# Design review: a minibinder against a DUF488 domain-containing protein

The binder covered a surface built mostly from loops, where aromatic rings and prolines lay among charged side chains. That surface belonged to the target, a DUF488 domain-containing protein from Pseudomonadota. All structures and outcomes described here were predicted by computation, and none was measured in an experiment.

Target sequence: MKTSYFAKYKNGDGAISIATYPPRYLRGKIVSYPPLAPQFNFRIPYDEYVVKYQEQLSKLDPQKVWDDLHQLANGAEPVLLCYEAPPFDKVNFCHRFMAAEWLEKELGAKIIEWTPNTYQYKDWK

Starting binder sequence: QKFSPEERRRRLREAAREIAREAAKGVSPSRAERIERAAERFAEEMPGYFENEDELRRLLRYFRATLRAFMLLLEDDEEADEEDFINALMN

This is the structural model for those sequences.
Amino acid sequence: MKTSYFAKYKNGDGAISIATYPPRYLRGKIVSYPPLAPQFNFRIPYDEYVVKYQEQLSKLDPQKVWDDLHQLANGAEPVLLCYEAPPFDKVNFCHRFMAAEWLEKELGAKIIEWTPNTYQYKDWK
Amino acid sequence: QKFSPEERRRRLREAAREIAREAAKGVSPSRAERIERAAERFAEEMPGYFENEDELRRLLRYFRATLRAFMLLLEDDEEADEEDFINALMN
């Protein structure tokens, strides 16, 4: 399983949006997984966002989420997509990394950002 | 000291327009128009999300970050507009 962003990952294989609303040019072309989309109104400070998003994740079964994502990917490796592009910090951050860290912690999975020449989120933490 | 509602709208609009004007340097007229529309839409939607100078600075950092993501969508020759900017902002 990998993460990426809409402007970078273009081949479509295994692409799953976890944004609240994907870009309009992908309407009807990309599958979404709403349980991993933020269930709160607006971008708030990083530390508050982490707390709210972890509360949202705590209501989910990580194995069911994993199985659902692989089913939606229909035989491809799942690639979780949202908008934010590197470089990342506490202003420019994305919930896709929080979802990835949660699946890694709960299931022992290894999840990396798909982009061979792109900054990795974990490198600045 | 907190800003009045009118000061919040004015300050945000002025700052968002300045950021958009700088970001639109060297881009096509069509892309520049979309960047400017994104700034106007941001200034319309967001005056209620700050009360003071420090909160304004934080909100403008979010605007800059979201604008960068939006400009990447524009580079792909997609018909992205201010609605796609708002979708990215509310992510």

The 91-residue binder met the target mainly through its third and fourth helices and its C-terminal residue. Each step applied mutations to the incumbent, the best design up to that point.

## 1. Arg61→Glu + Ala65→Val

Arg61→Glu + Ala65→Val left predicted affinity about level, and the starting design remained the incumbent. In helix 3, position 61 rested against target Val91 with either charge. Valine at 65 kept alanine's contact with target Asn92 and also reached Val91, without a net benefit for the pair.

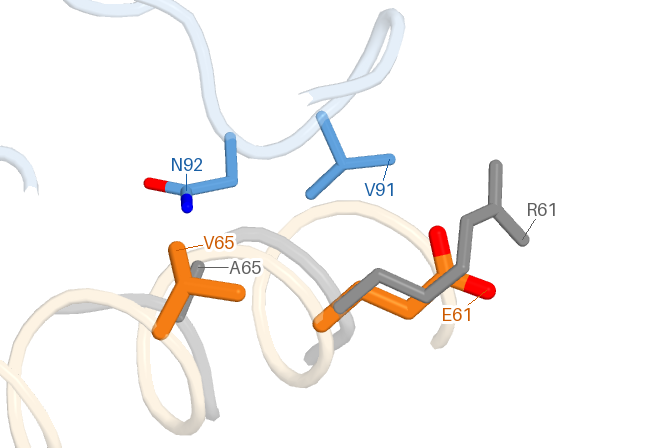
Arg61→Glu and Ala65→Val beside target Val91 and Asn92, with old side chains in gray, new ones in orange and target residues in blue. Here and below, any dashes link polar atoms that lie close in one sampled model; a bond that most other predictions lack is treated as absent in the text.

## 2. Tyr62→Phe + Leu73→Lys

With Tyr62→Phe + Leu73→Lys, predicted affinity was far lower. In helix 3, Tyr62 had lain against target Arg43 and Val91 and hydrogen-bonded to the Ile44 backbone, while Leu73 had covered target Pro23 and Tyr83. The variant could not be placed reliably. Either losing the hydroxyl or putting a charge on a nonpolar patch could have been responsible.

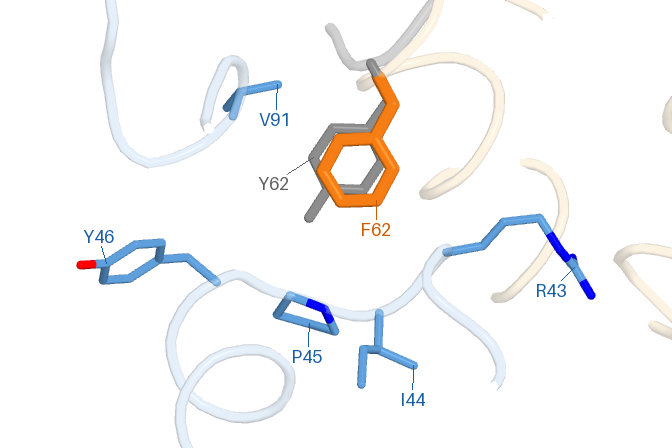
Tyr62→Phe near target Arg43, Ile44, Pro45 and Val91.

## 3. Asp84→Val + Ala88→Gly

Asp84→Val + Ala88→Gly lowered predicted affinity sharply. Binder Asp84 had held target Arg24 through a salt bridge and a hydrogen bond to its backbone, and Ala88 had sat against target Tyr83. No dependable bound structure emerged. Valine's side chain could not supply those polar bonds, and glycine may have loosened helix 4.

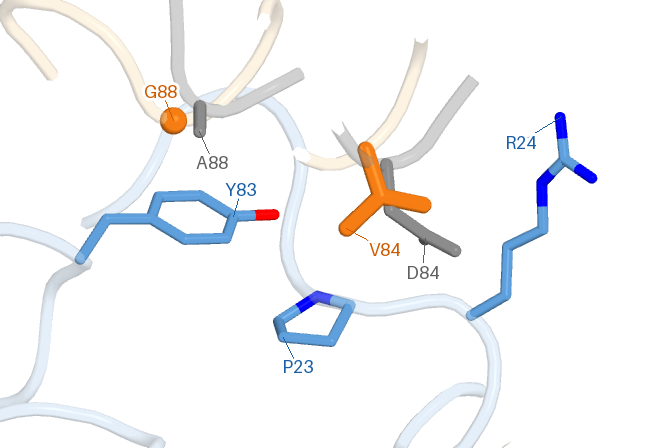
Asp84→Val and Ala88→Gly with target Pro23, Arg24 and Tyr83.

## 4. Ala88→Arg + Asn91→Phe

After Ala88→Arg + Asn91→Phe, predicted affinity was much lower. The binder's terminal Asn91 had touched target Ala19 and Tyr83 and hydrogen-bonded to Glu84. The variant's position was uncertain, but both replacements were bulkier and may have crowded target Tyr83. Phenylalanine also lacked the hydrogen-bonding amide.

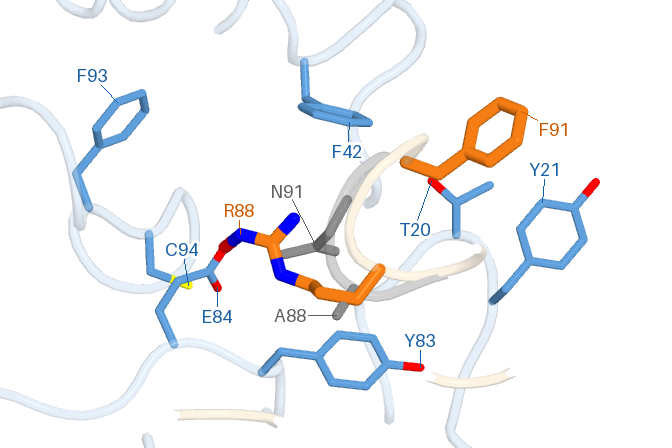
Ala88→Arg and Asn91→Phe among target Thr20, Tyr21, Tyr83 and Glu84.

## 5. Leu72→Ile + Leu73→Ile

Leu72→Ile + Leu73→Ile gave far lower predicted affinity. In helix 3, Leu72 had only grazed target Tyr5, Ala7 and Ala85, whereas Leu73 had been seated on target Pro23 and Tyr83. The complex could no longer be modelled with confidence. Since both side chains stayed hydrophobic, the likelier causes were isoleucine's branching near the backbone and its weaker preference for helices.

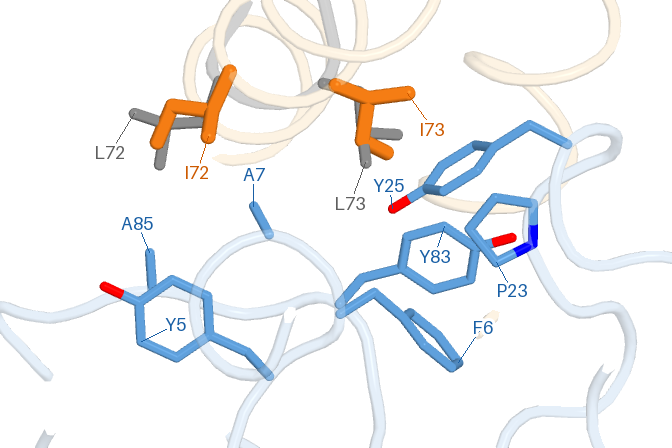
Leu72→Ile and Leu73→Ile facing target Tyr5, Ala7, Pro23, Tyr83 and Ala85.

## 6. Asp81→Asn + Asp84→Asn

For Asp81→Asn + Asp84→Asn, predicted affinity fell steeply. Both binder aspartates, one in the loop before helix 4 and one within that helix, had formed salt bridges with target Arg24. The variant had no trustworthy placement. Asparagine roughly preserved their shape, which suggested that negative charge mattered at one or both positions.

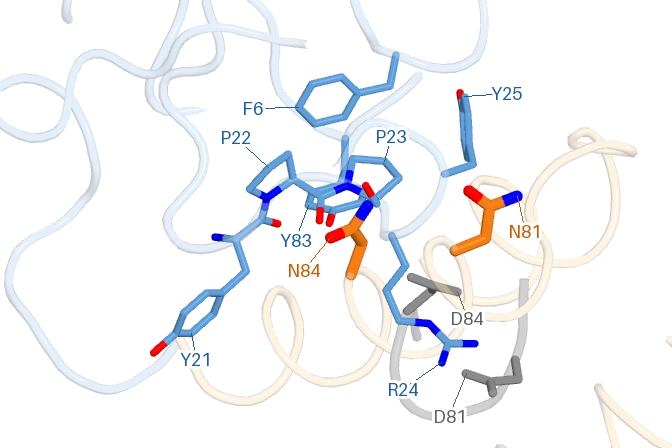
Asp81→Asn and Asp84→Asn laid onto the earlier design's pose, near target Pro23, Arg24 and Tyr25.

## 7. Asp81→Tyr + Ala88→Met

Asp81→Tyr + Ala88→Met had lower predicted affinity than the starting design. Tyrosine at 81 lay against target Arg24 but gave up the salt bridge. Methionine at 88 met target Tyr83, as alanine had, and found no new partner. The lost charge, the added bulk or both may have accounted for the decline.

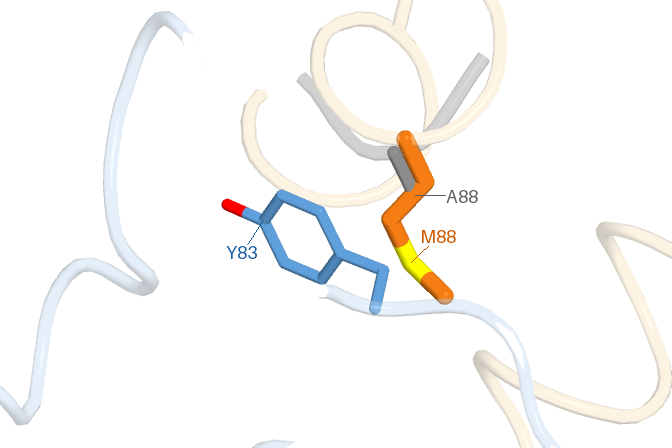
Ala88→Met next to target Tyr83.

## 8. Tyr62→Ser + Asn91→Gln

Tyr62→Ser + Asn91→Gln gave higher predicted affinity, and both mutations passed into the new incumbent. Serine at 62 traded the tyrosine's packing and its bond to the target Ile44 backbone for a hydrogen bond to target Arg43.

Binder Gln91 left target Ala19 and Tyr83 and settled against target Arg43, Tyr49 and Glu84. It kept the hydrogen bond to Glu84 and added bonds to target Tyr49 and the Phe93 backbone, while its own backbone paired with that of target Thr20. The extra methylene plausibly brought the amide within reach of this polar site, although neither mutation was tested alone.

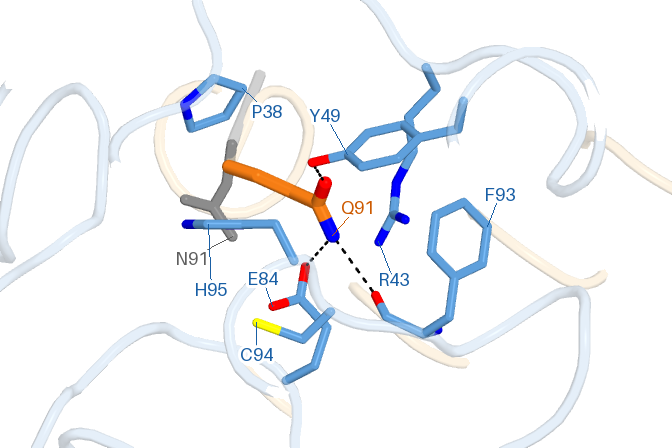
Asn91→Gln among target Arg43, Tyr49, Glu84 and Phe93.

## 9. Arg58→Gln + Asp77→Gly

Arg58→Gln + Asp77→Gly made little difference to predicted affinity and was not kept. Arg58 in helix 3 had brushed target Pro45 and Val91, and loop residue Asp77 had leaned on target Tyr25. Neither replacement held a lasting contact.

Elsewhere, binder Asp84 lost its salt bridge to target Arg24, and binder Met90 left target Phe42. New packing of binder Leu73, Asp76 and Glu83 against target Ala7, Lys10 and Arg24, respectively, may have compensated.

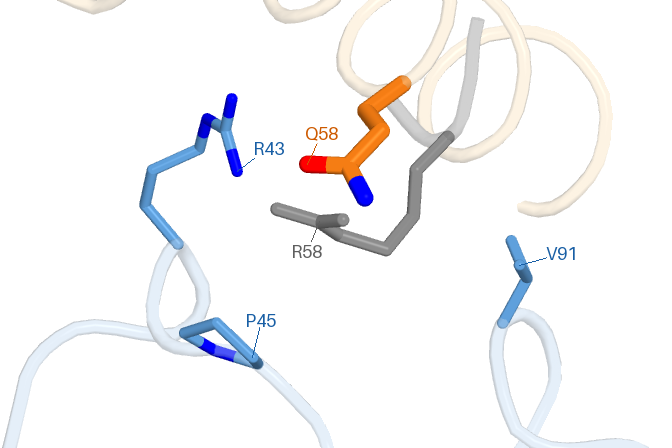
Arg58→Gln with target Arg43, Pro45 and Val91.

## 10. Asp76→Ala + Gln91→Asn

With Asp76→Ala + Gln91→Asn, predicted affinity was lower. Asp76 in helix 3 had made a salt bridge with target Lys10 and a hydrogen bond with target Tyr25, residues that alanine only skimmed. Asparagine at 91 returned to target Ala19 and Tyr83 and bonded to Glu84 and the Thr20 backbone, but missed target Tyr49 and Phe93. The result fitted a preference for glutamine, though the losses at 76 could also have explained it.

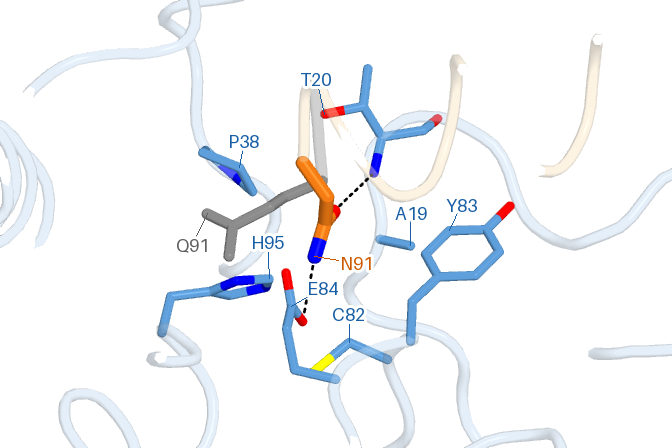
Gln91→Asn near target Ala19, Thr20, Tyr83 and Glu84.

## 11. Tyr49→Phe + Asp84→Asn

Tyr49→Phe + Asp84→Asn brought a large drop in predicted affinity. The binder's own Tyr49, in a loop, had rested on target Phe42, and Asp84 had gripped target Arg24. As in step 6, no reliable complex was obtained. Binder Asp81 was intact this time, so suspicion fell on the neutralized side chain at 84.

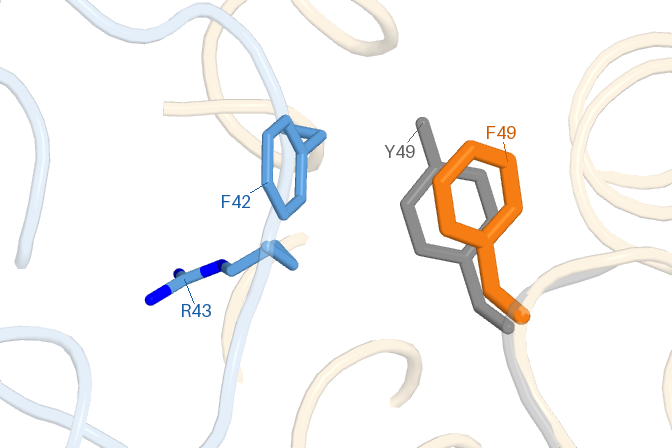
Binder Tyr49→Phe laid onto the earlier design's pose, beside target Phe42 and Arg43.

## 12. Leu73→Ala + Asp84→Asn

Leu73→Ala + Asp84→Asn left predicted affinity far below the incumbent's. The binding arrangement was unresolved. Alanine was probably too short to cover target Pro23 and Tyr83 as leucine had, and asparagine removed a charge facing target Arg24. Asp84→Asn had already accompanied large losses, so the separate cost at 73 remained unknown.

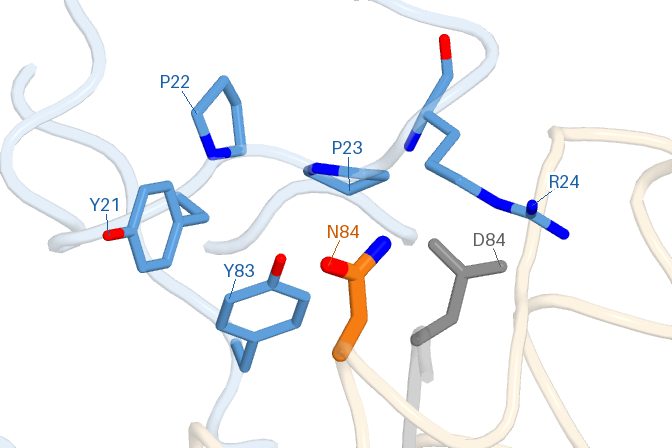
Asp84→Asn laid onto the earlier design's pose, with target Tyr21, Pro23 and Arg24.

## 13. Arg68→His + Asp81→Glu

Arg68→His + Asp81→Glu lowered predicted affinity. From helix 3, Arg68 had hydrogen-bonded to the backbone of target Ala85 and Pro86, which the shorter histidine scarcely reached. Glutamate at 81 kept the salt bridge to target Arg24, but binder Asp84 lost its own, and binder Gln91 lost its bonds to target Thr20 and Tyr49. Binder Leu73 gained contact with target Phe6, Ala7 and Tyr25, suggesting that the binder had shifted.

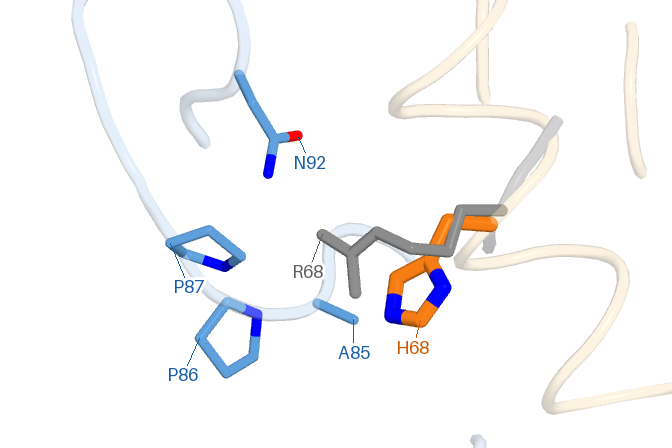
Arg68→His beside target Ala85, Pro86, Pro87 and Asn92.

## 14. Arg58→Gln + Ala88→Leu

For Arg58→Gln + Ala88→Leu, predicted affinity was much lower. Position 58 gave up only marginal contacts, as in step 9. Leucine at 88 pressed on target Glu84 as well as Tyr83, while binder Gln91 lost its backbone bond to target Thr20 and its hold on target Tyr49. The larger side chain at 88 probably displaced the neighbouring C-terminus.

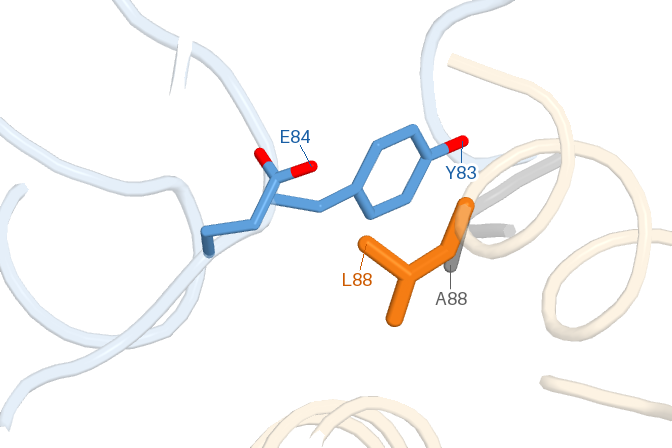
Ala88→Leu with target Tyr83 and Glu84.

## 15. Tyr49→Phe + Asp76→His

After Tyr49→Phe + Asp76→His, predicted affinity was essentially unchanged, and the incumbent stood. Binder Phe49 left target Phe42 and only grazed Asn41 and Arg43. Histidine at 76 lost aspartate's salt bridge and its contact with target Tyr25, but hydrogen-bonded to target Lys10 and the Ala7 backbone. Binder Glu83 gained a salt bridge to target Arg24. Tolerance of Tyr49→Phe here further implicated Asp84→Asn in step 11.

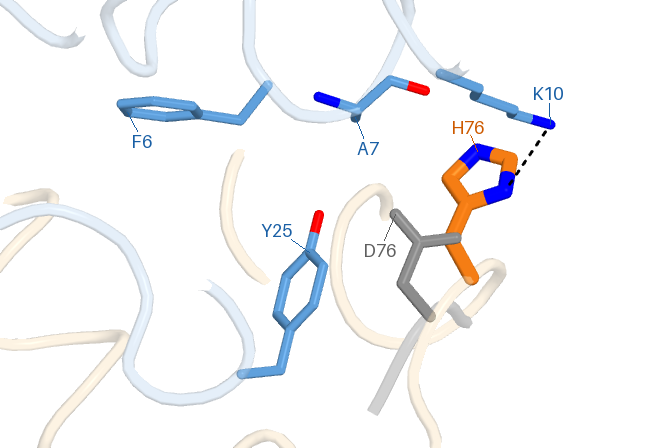
Asp76→His near target Phe6, Ala7, Lys10 and Tyr25.

## 16. Arg58→Gln + Ser62→Phe

With Arg58→Gln + Ser62→Phe, predicted affinity was higher, and the variant became the incumbent. Binder Gln58 made only glancing contact with target Val91. Phenylalanine at 62 exchanged serine's hydrogen bond for packing against target Arg43, Ile44 and Val91. Burial of the ring seemed the likelier source of the gain, though it was not isolated. Acceptance of Phe62 also pointed to Leu73→Lys as the trouble in step 2.

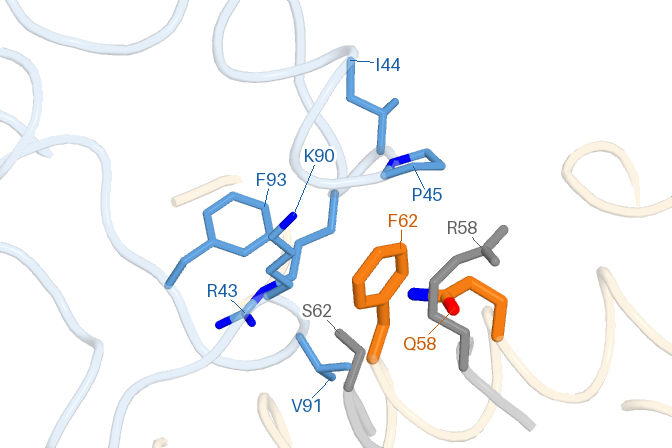
Arg58→Gln and Ser62→Phe with target Arg43, Ile44, Pro45 and Val91.

## 17. Leu73→Phe + Leu89→Met

Leu73→Phe + Leu89→Met gave far lower predicted affinity. The ring at 73 kept target Pro23 and Tyr83 and added Phe6 and Tyr25, while Met89 in helix 4 retained leucine's contact with target Phe42. Binder Met46 and Tyr49 picked up target Arg43, and binder Arg61 formed a salt bridge with target Asp89. However, binder Tyr49 left target Phe42, and Phe62 left target Ile44 and Val91. The bulkier residue at 73 may have tilted helix 3, gaining contacts at one end at the other's expense.

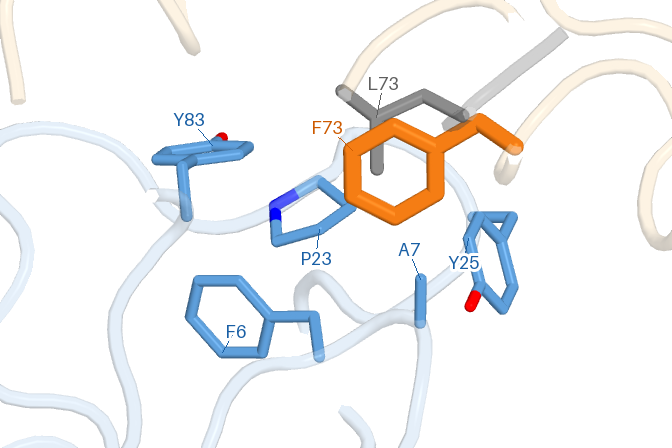
Leu73→Phe among target Phe6, Pro23, Tyr25 and Tyr83.

## The resulting design and the target's preferences

The best design came from step 16, with far higher predicted affinity than the start and a confidently modelled interface. It differed from the start by Arg58→Gln + Tyr62→Phe + Asn91→Gln.

Final binder sequence: QKFSPEERRRRLREAAREIAREAAKGVSPSRAERIERAAERFAEEMPGYFENEDELRQLLRFFRATLRAFMLLLEDDEEADEEDFINALMQ

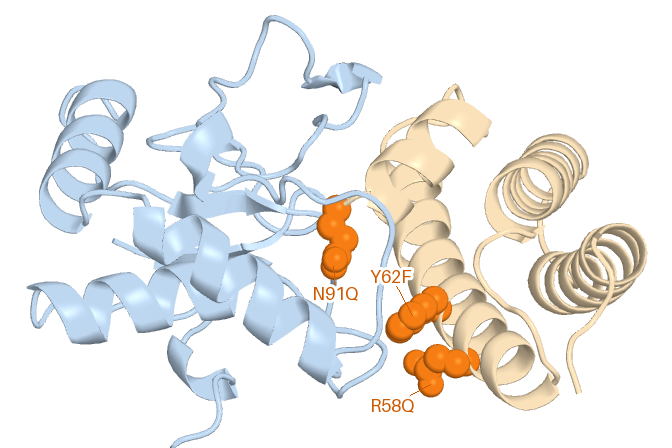
The whole final complex, with the target in pale blue, the binder in pale orange and side chains that differ from the start as orange spheres.

The predictions favored glutamine at binder position 91, bonding to target Thr20, Tyr49, Glu84 and Phe93, and phenylalanine at 62, against target Arg43, Ile44 and Val91. They also favored keeping leucine at 73 and a small alanine at 88 around target Tyr83, aspartates at 81 and 84 beside target Arg24, and a long arginine at 68 reaching the target backbone. Binder Met46, Tyr49, Leu89 and Met90 gave target Phe42 hydrophobic cover, and position 76 appeared to suit a polar partner for target Lys10. Binder positions 58, 61, 65 and 77 seemed more forgiving.

Because mutations came in pairs, these preferences remained inferences. The predictions weighed most consistently against removing the binder's charge at 84, enlarging Ala88, or replacing Leu73, even with another hydrophobic residue.